The target is a DUF7716 domain-containing protein from Cystobacterineae.

Target sequence: MDKLLSLGEVLVHINECHWEDFLYAEGRPPWTVETRCVVIERDPYSDELPEAAKALSLVPVLQVSDVKSVVRNAKQQRPDVSTEDLVRALTFYFQKDAYIDFGLES

Starting antibody Fv, with its heavy chain (HC) and light chain (LC) each numbered sequentially: VH: QVQLQESGPGLVKPSETLSLTCSISGVSVSSKNWSWIRQSPGKGLEWIGYINGFADPNYNPSLKSRLTISVDTSKNQFSLKITSVTAADTAVYYCASGAGKRVGVFGYWGQGTPVTVSS VL: EIVLTQSPATLSVSPGGRASLSCRASQSVSRIVSWYQQKPGQAPRLVIYGAKPYDTDISPRFSGSRSGTDFNLTISRMQSGDFAVYFCQQYSDESFTFGQGTKLEIK

Predicted complex (target, then binder):
């Protein structure tokens, strides 16, 4: 069962997701809190997109294990991190292959 | 390009503390999670733990009571201490980190440093 | 605790041949493994995540597959640089586990 969610909702509740599931989102980075997405099981040994991702024209983002690591890192930096900053941290990780450092001006 | 290099004493006496340092170049220590992995004689690979650049460690539960992993951002290094060592801690020690956007794998490795625990 | 059991311990293959290395997980909780190559005196090198090379300079001659809790690394058209020890590794949310290794040697 594939539930369409906002990216903000997913990031706030990521610890409730199974770590092997995969995040699919609409559009290209940078994403927003309102970006539509799903978190669904995929077969990591198959090249096929899940039917829900195809039906909604969503593109692959990251495995949940990576999303969890981004959220954990962001919260260690800022325990009260905003949802907007979580999305910024996710976008940075996806684009730069690195954790964001909220203490740096960019 | 990310490069990792282990350093520390190759011989440690039983009951003492094993202490190693990993020097990182090419990226900031804040940019990734950094792991210690060891390989015992007979080729057993064992993950010890990781730390991020904001000093948030995660340890292998079987070793946790004896471990300290820490980071020094000013030197761009992270370190391992194992207290109360025995012969079972004799191994080649590697520092490592994930590859790209994948925390569940180790894409970058140091060359390894052998440590022997012996009287 | 998840245990990864690799077989065979040693596999002999002629150059140009095809190797298939097995890794069996003790539990069905992990759906994916990665594979590492290690040559004497060197650190392990990541070659496979799941089915395909993980954005490294690893030849597409390397591929991974899964059947249930059995995972395989296949190397086609073996070259001299492919003879090494191979380890599988799994990640479950809080831990990493490695198999004990398979030595792939020249026949």
């Amino acid at each position: 069962m594939d539930k369409l969610l906002s990216l903000g909702e997913v990031l706030v509740h990521i610890n409730e997701c199974h770590w092997e599931d995969f995040l699919y989102a609409e559009g290209r980075p940078p994403w927003t809190v309102e970006t539509r997405c799903v978190v669904i099981e995929r077969d990591p040994y198959s090249d096929e997109l899940p039917e829900a991702a195809k039906a909604l024209s969503l593109v692959p983002v990251l495995q949940v294990s990576d999303v969890k690591s981004v959220v954990r890192n962001a919260k260690q930096q800022r325990p009260d991190v905003s949802t907007e900053d979580l999305v910024r941290a996710l976008t940075f990780y996806f684009q730069k292959d690195a954790y964001i450092d909220f203490g740096l001006e960019s | 390009q990310v490069q990792l290099q282990e350093s520390g004493p190759g011989l440690v006496k039983p009951s003492e503390t094993l202490s190693l340092t990993c020097s990182i170049s090419g990226v900031s220590v804040s940019s990734k999670n950094w792991s210690w992995i060891r390989q015992s004689p007979g080729k057993g690979l064992e993950w010890i733990g990781y730390i991020n650049g904001f000093a948030d460690p995660n340890y292998n539960p079987s070793l946790k009571s004896r471990l300290t992993i820490s980071v020094d951002t000013s030197k761009n290094q992270f370190s391992l201490k194992i207290t109360s060592v025995t012969a079972a801690d004799t191994a080649v020690y590697y520092c490592a980190s994930g590859a790209g956007k994948r925390v569940g794998v180790f894409g970058y490795w140091g060359q390894g440093t052998p440590v022997t625990v012996s009287s | 605790e998840i245990v990864l059991t690799q077989s065979p311990a040693t596999l002999s293959v002629s150059p140009g041949g095809r190797a298939s290395l097995s890794c069996r997980a003790s539990q069905s909780v992990s759906r994916i493994v990665s594979w590492y190559q290690q040559k004497p005196g060197q650190a392990p090198r990541l070659v496979i995540y799941g089915a395909k090379p993980y954005d490294t300079d690893i030849s597409p001659r390397f591929s991974g597959s899964r059947s249930g809790t059995d995972f395989n690394l296949t190397i086609s058209r073996m070259q001299s640089g492919d003879f090494a020890v191979y380890f599988c590794q799994q990640y479950s949310d809080e831990s990493f586990t490695f198999g004990q290794g398979t030595k792939l040697e020249i026949k």

All structures and effects on binding described here are computed predictions, not measurements.

## Variant 1

With HC N52->S and LC Y91->L, predicted binding is essentially unchanged, so the starting design remains the baseline. The serine adds hydrogen bonds to target N73 and Y99, perhaps offset by the lost salt bridge between HC D56 and target R72. Leucine rests against target W19, as tyrosine does.

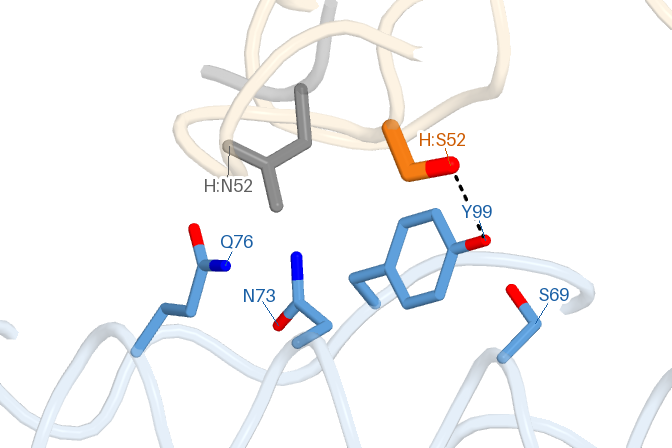
HC N52->S beside target N73 and Y99, with the old side chain gray, the new one orange and target residues blue. Dashes in these pictures mark polar contacts in a single prediction; a bond that most other predictions lack is treated as absent in the text.

## Variant 2

HC N33->W, HC N52->H and LC I32->M greatly reduce predicted binding. The complex cannot be placed reliably, so no new contacts explain the result. One possibility is that tryptophan is too bulky to replace HC N33, which hydrogen-bonds to target Y99.

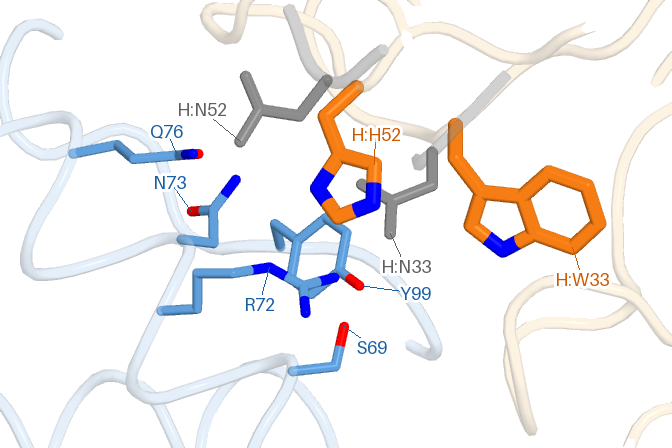
HC N52->H and N33->W with target S69, N73 and Y99.

## Variant 3

HC K32->R and N52->L perform about like the baseline in silico and are not kept. Arginine preserves the hydrogen bond to the backbone of target D97. Leucine gains packing against target S69, R72 and Y99, but HC N33 loses its hold on Y99, which suggests an even trade.

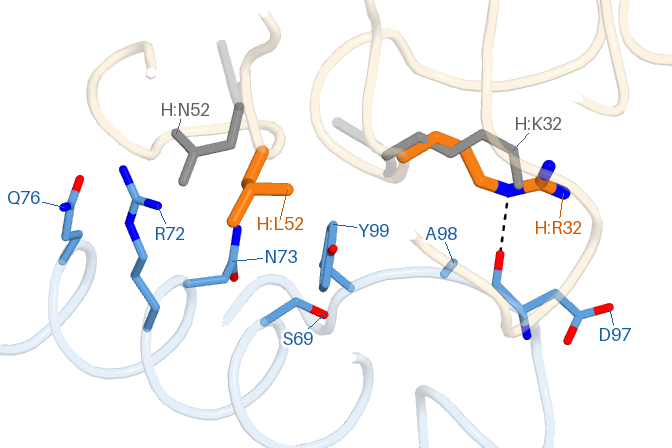
HC N52->L and K32->R with target R72, D97 and Y99.

## Variant 4

The variant carrying HC N52->S, HC K101->T and LC S30->H is predicted to bind more weakly. Threonine still meets target Y93 and D97 but lacks lysine's salt bridge and its reach to target L62 and F94, a plausible cost. The histidine settles against target W19, while HC D56 loses its salt bridge to target R72.

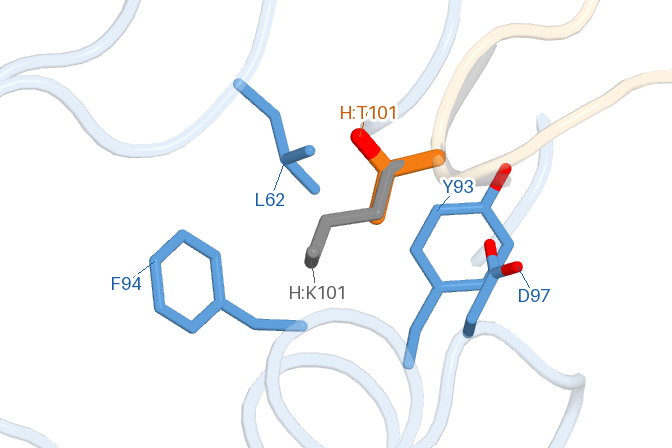
HC K101->T among target L62, Y93, F94 and D97.

## Variant 5

LC Y49->F with LC G50->L underperforms in silico. Phenylalanine gives up a marginal contact with target Q63. Leucine adds packing against target P44 and Y45, but LC I32 loses contact with Y45 and LC R31 loses a hydrogen bond to target E20. A large side chain at LC position 50 may crowd its neighbors.

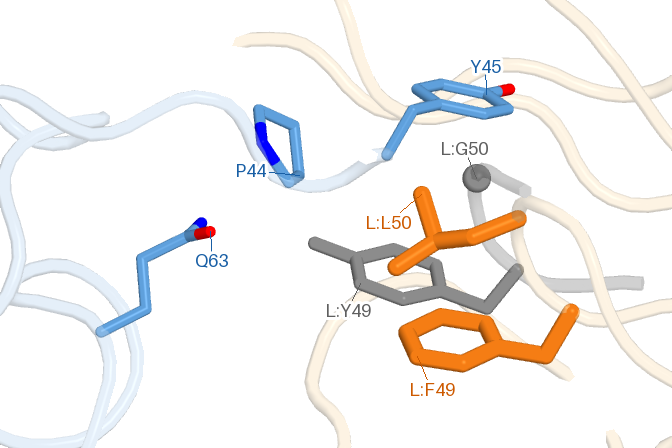
LC G50->L and Y49->F with target P44, Y45 and Q63.

## Variant 6

HC K101->Q, HC V103->H and LC K52->N leave predicted binding about the same, and the baseline stands. Salt bridges to target D97 and D47 disappear, yet glutamine hydrogen-bonds to D97 and still lies against target L62, Y93 and F94. Reach may therefore matter more than charge at HC position 101. Histidine keeps valine's backbone hydrogen bond to target D66.

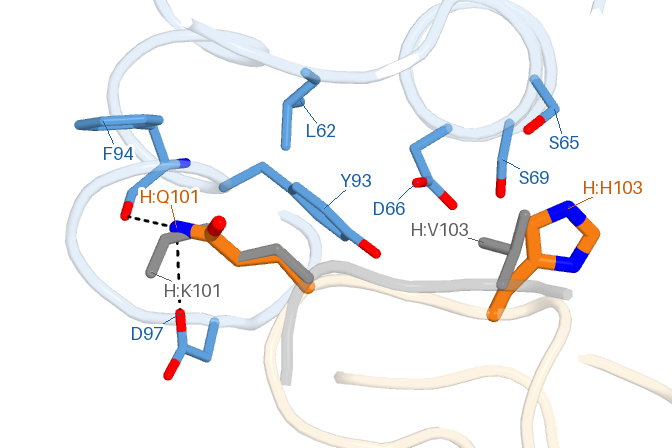
HC K101->Q and V103->H with target L62, D66, F94 and D97.

## Variant 7

With LC R31->D, G50->F and Y91->M, the design is much less likely to bind, by the model. Aspartate forfeits arginine's salt bridges to target E20, D21 and E41, and reversing the charge beside this acidic patch is a likely cause. The phenylalanine, now against target R42 and P44, may contribute. Methionine stays on target W19.

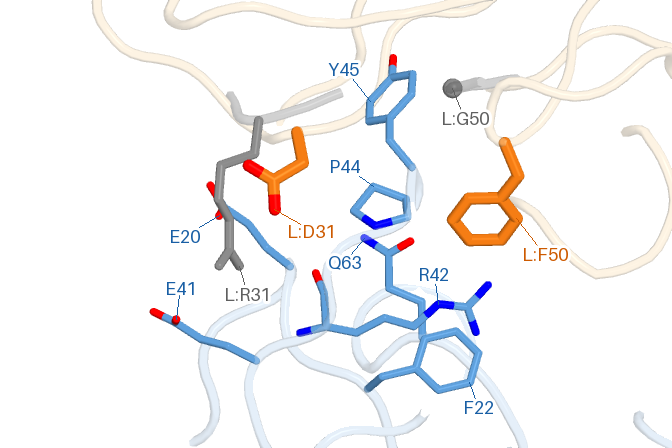
LC R31->D and G50->F with target E20, E41, R42 and P44.

## Variant 8

LC V29->T, Y91->F and D93->E make no clear difference to predicted binding and are set aside. Phenylalanine retains the packing against target W19, so the tyrosine hydroxyl appears dispensable. Glutamate exchanges a W19 contact for a salt bridge to target K68, and threonine remains peripheral.

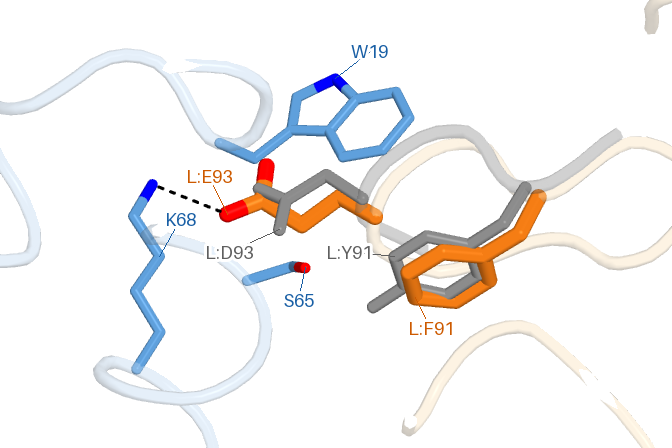
LC Y91->F and D93->E with target W19, S65 and K68.

## Variant 9

HC S30->D, LC V33->D and LC Y91->W sharply reduce predicted binding. HC D30 sits near the like charge of target D101, and LC D33 lacks valine's backbone hydrogen bond to target Y45. Tryptophan contacts target W19 and S65, while LC R31 loses its salt bridge to target E41. These effects cannot be separated.

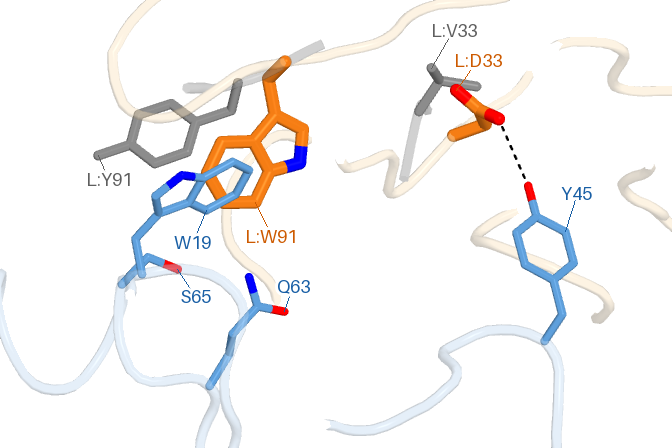
LC Y91->W and V33->D with target W19, Y45 and S65.

## Variant 10

HC S30->Q, HC F54->H and LC V29->K roughly match the baseline in silico and do not replace it. Histidine loses phenylalanine's packing against target N73 but adds a hydrogen bond to target Q77. The other two positions only graze the target, before and after.

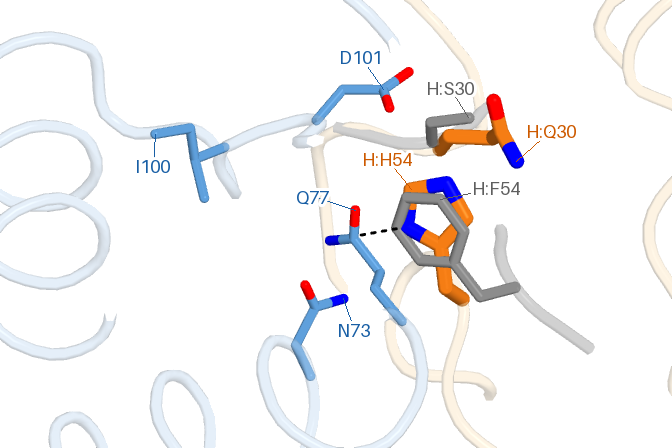
HC F54->H and S30->Q with target N73, Q77 and D101.

## Variant 11

After HC S31->G, K32->Y and D56->E, predicted binding is about unchanged, and none is retained. Glycine keeps the bond to target Y99, which needs only backbone atoms. Tyrosine trades a hydrogen bond to target D97 for packing against target A98. Glutamate stays against target Q76 without aspartate's salt bridge to target R72.

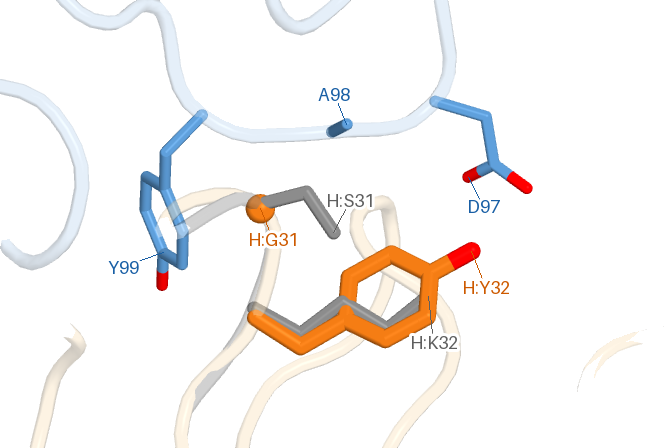
HC K32->Y and S31->G with target D97, A98 and Y99.

## Variant 12

The variant with HC S30->R and LC S92->R is predicted to bind more tightly and becomes the baseline. Where both serines scarcely reach the target, HC R30 forms a salt bridge with target D101 and LC R92 lies against target W19. HC F54, P57 and K101 also gain backbone hydrogen bonds. The longer side chains plausibly extend the interface, though neither mutation is tested alone.

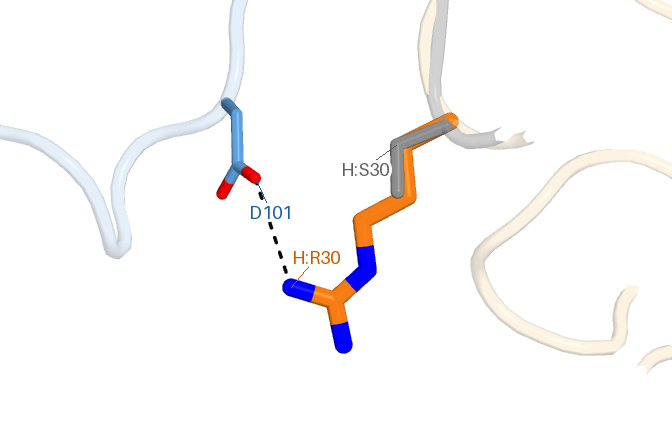
HC S30->R beside target D101.

## Variant 13

HC D56->Y, HC P57->S and LC D93->F are predicted to bind about as well as the new baseline, which stays. Tyrosine replaces the salt bridge to target R72 with packing, and serine loses proline's backbone hydrogen bond to that residue. Phenylalanine maintains contact with target W19. These positions seem tolerant.

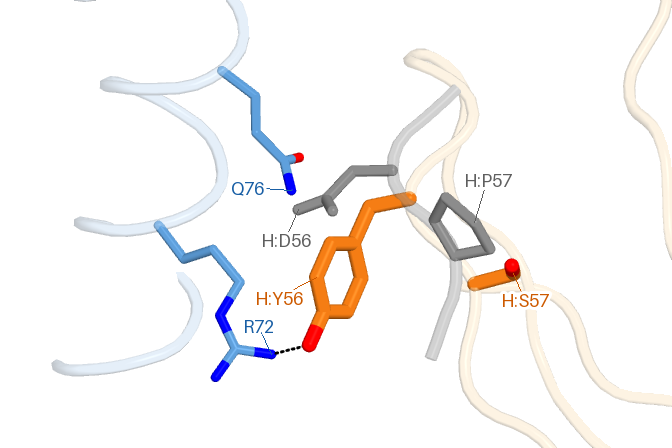
HC D56->Y and P57->S with target R72 and Q76.

## Variant 14

Combining LC I32->Y with LC E94->D makes binding far less likely, by the model. In the baseline, LC I32 rests against target P44 and Y45, and LC E94 forms a salt bridge with target R72. No dependable structure emerges to show whether the larger ring, the shorter acid or their combination is responsible.

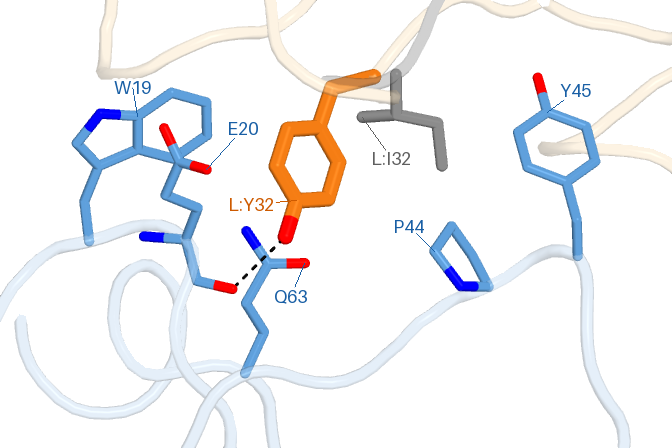
LC I32->Y with target E20, P44 and Y45.

## Variant 15

HC F54->N and LC R92->I have little effect on predicted binding and are not carried forward. Asparagine hydrogen-bonds to target Q76 but lacks the ring's contacts with target N73, Q77 and D101. Isoleucine hardly reaches target W19, which suggests that the packing of LC R92 is not essential.

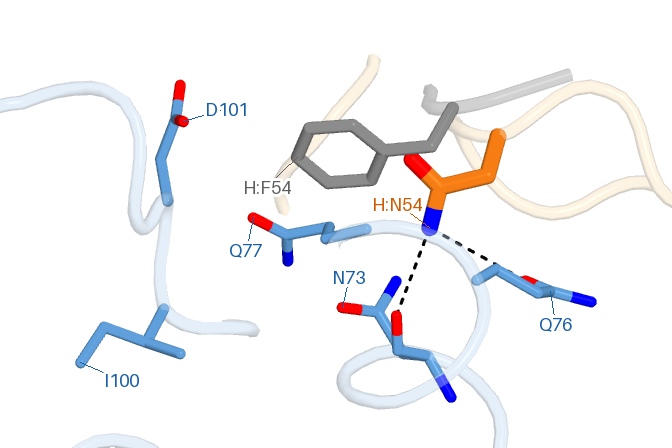
HC F54->N with target N73, Q76, Q77 and D101.

## Variant 16

HC S31->D, LC I32->L and LC G50->F underperform by a wide margin in silico. The modelled complex is too uncertain for its contacts to be read. Crowding near target P44 and Y45 is one candidate, since both earlier variants that enlarge LC G50 also fare worse.

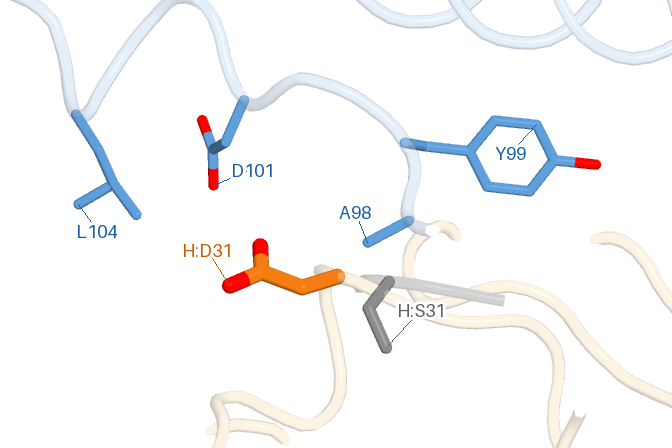
HC S31->D with target A98, Y99 and D101.

## Variant 17

With HC V103->E, LC S30->D and LC R31->N, the design is predicted to bind far worse. Asparagine loses the salt bridges to target E20, D21 and E41. HC E103 also brings negative charge close to target D66, as LC D30 does to target E20. All three appear poorly matched to this acidic surface.

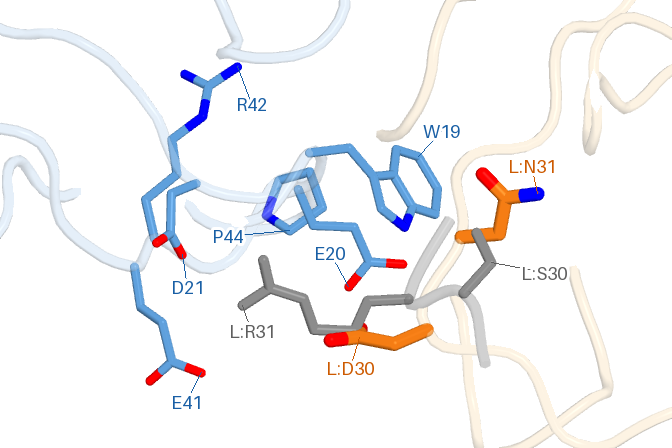
LC R31->N and S30->D with target E20, D21 and E41.

## Variant 18

HC G104->S, LC V29->D and LC I32->Y improve predicted binding and are all kept. Tyrosine lies against target E20 and P44, where isoleucine meets P44 and Y45. The serine and aspartate make only glancing contacts, while HC N33 gains a hydrogen bond to target S69. No single mutation can be credited, but tyrosine evidently can fit, which points to LC E94->D or the pairing as the problem in variant 14.

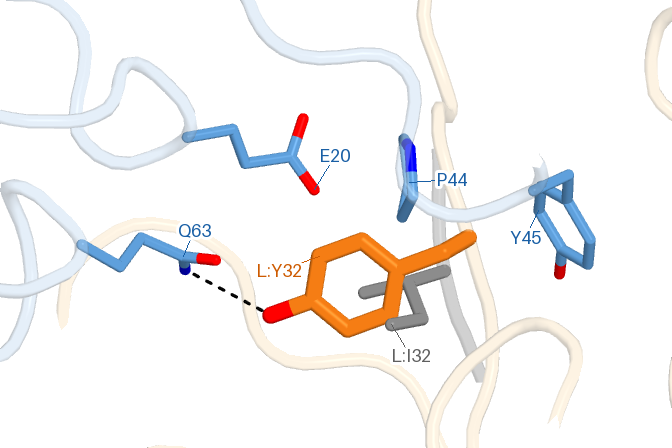
LC I32->Y with target E20, P44, Y45 and Q63.

## Final design and interface preferences

Variant 18 is the best design overall and is predicted to bind far better than the start. It carries HC S30->R and G104->S with LC V29->D, I32->Y and S92->R.

Final sequence: VH: QVQLQESGPGLVKPSETLSLTCSISGVSVRSKNWSWIRQSPGKGLEWIGYINGFADPNYNPSLKSRLTISVDTSKNQFSLKITSVTAADTAVYYCASGAGKRVSVFGYWGQGTPVTVSS VL: EIVLTQSPATLSVSPGGRASLSCRASQSDSRYVSWYQQKPGQAPRLVIYGAKPYDTDISPRFSGSRSGTDFNLTISRMQSGDFAVYFCQQYRDESFTFGQGTKLEIK

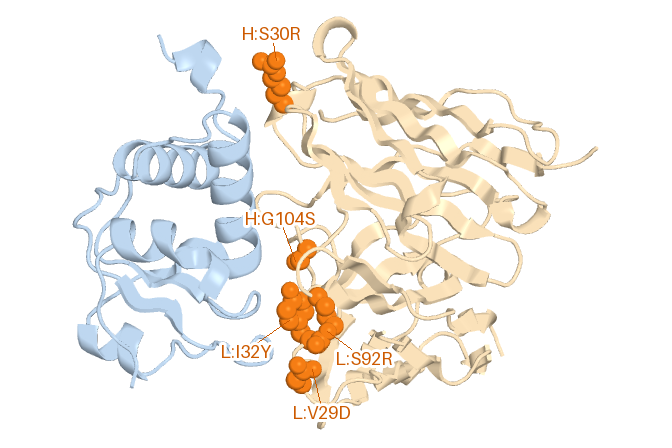
The final complex, with the target pale blue, the binder pale orange and side chains that differ from the start as orange spheres.

Because mutations always come in groups, preferences at single positions are inferences. The predictions favor arginine at LC 31, facing target E20, D21 and E41, and at HC 30, facing target D101. HC 101 suits a long side chain, lysine or glutamine, that spans target L62 and F94 and bonds to D97. The predictions also favor keeping HC N33 on target Y99, LC V33 on target Y45 and LC E94 on target R72, with isoleucine or tyrosine at LC 32 against target P44. HC 54, HC 56 and LC 93 accept varied chemistry.

The changes to avoid, by the model, are removing LC R31, placing bulk at LC 50, and adding acids at HC 30, HC 103, LC 30 or LC 33. An acid is tolerated at LC 29, on the margin of the interface.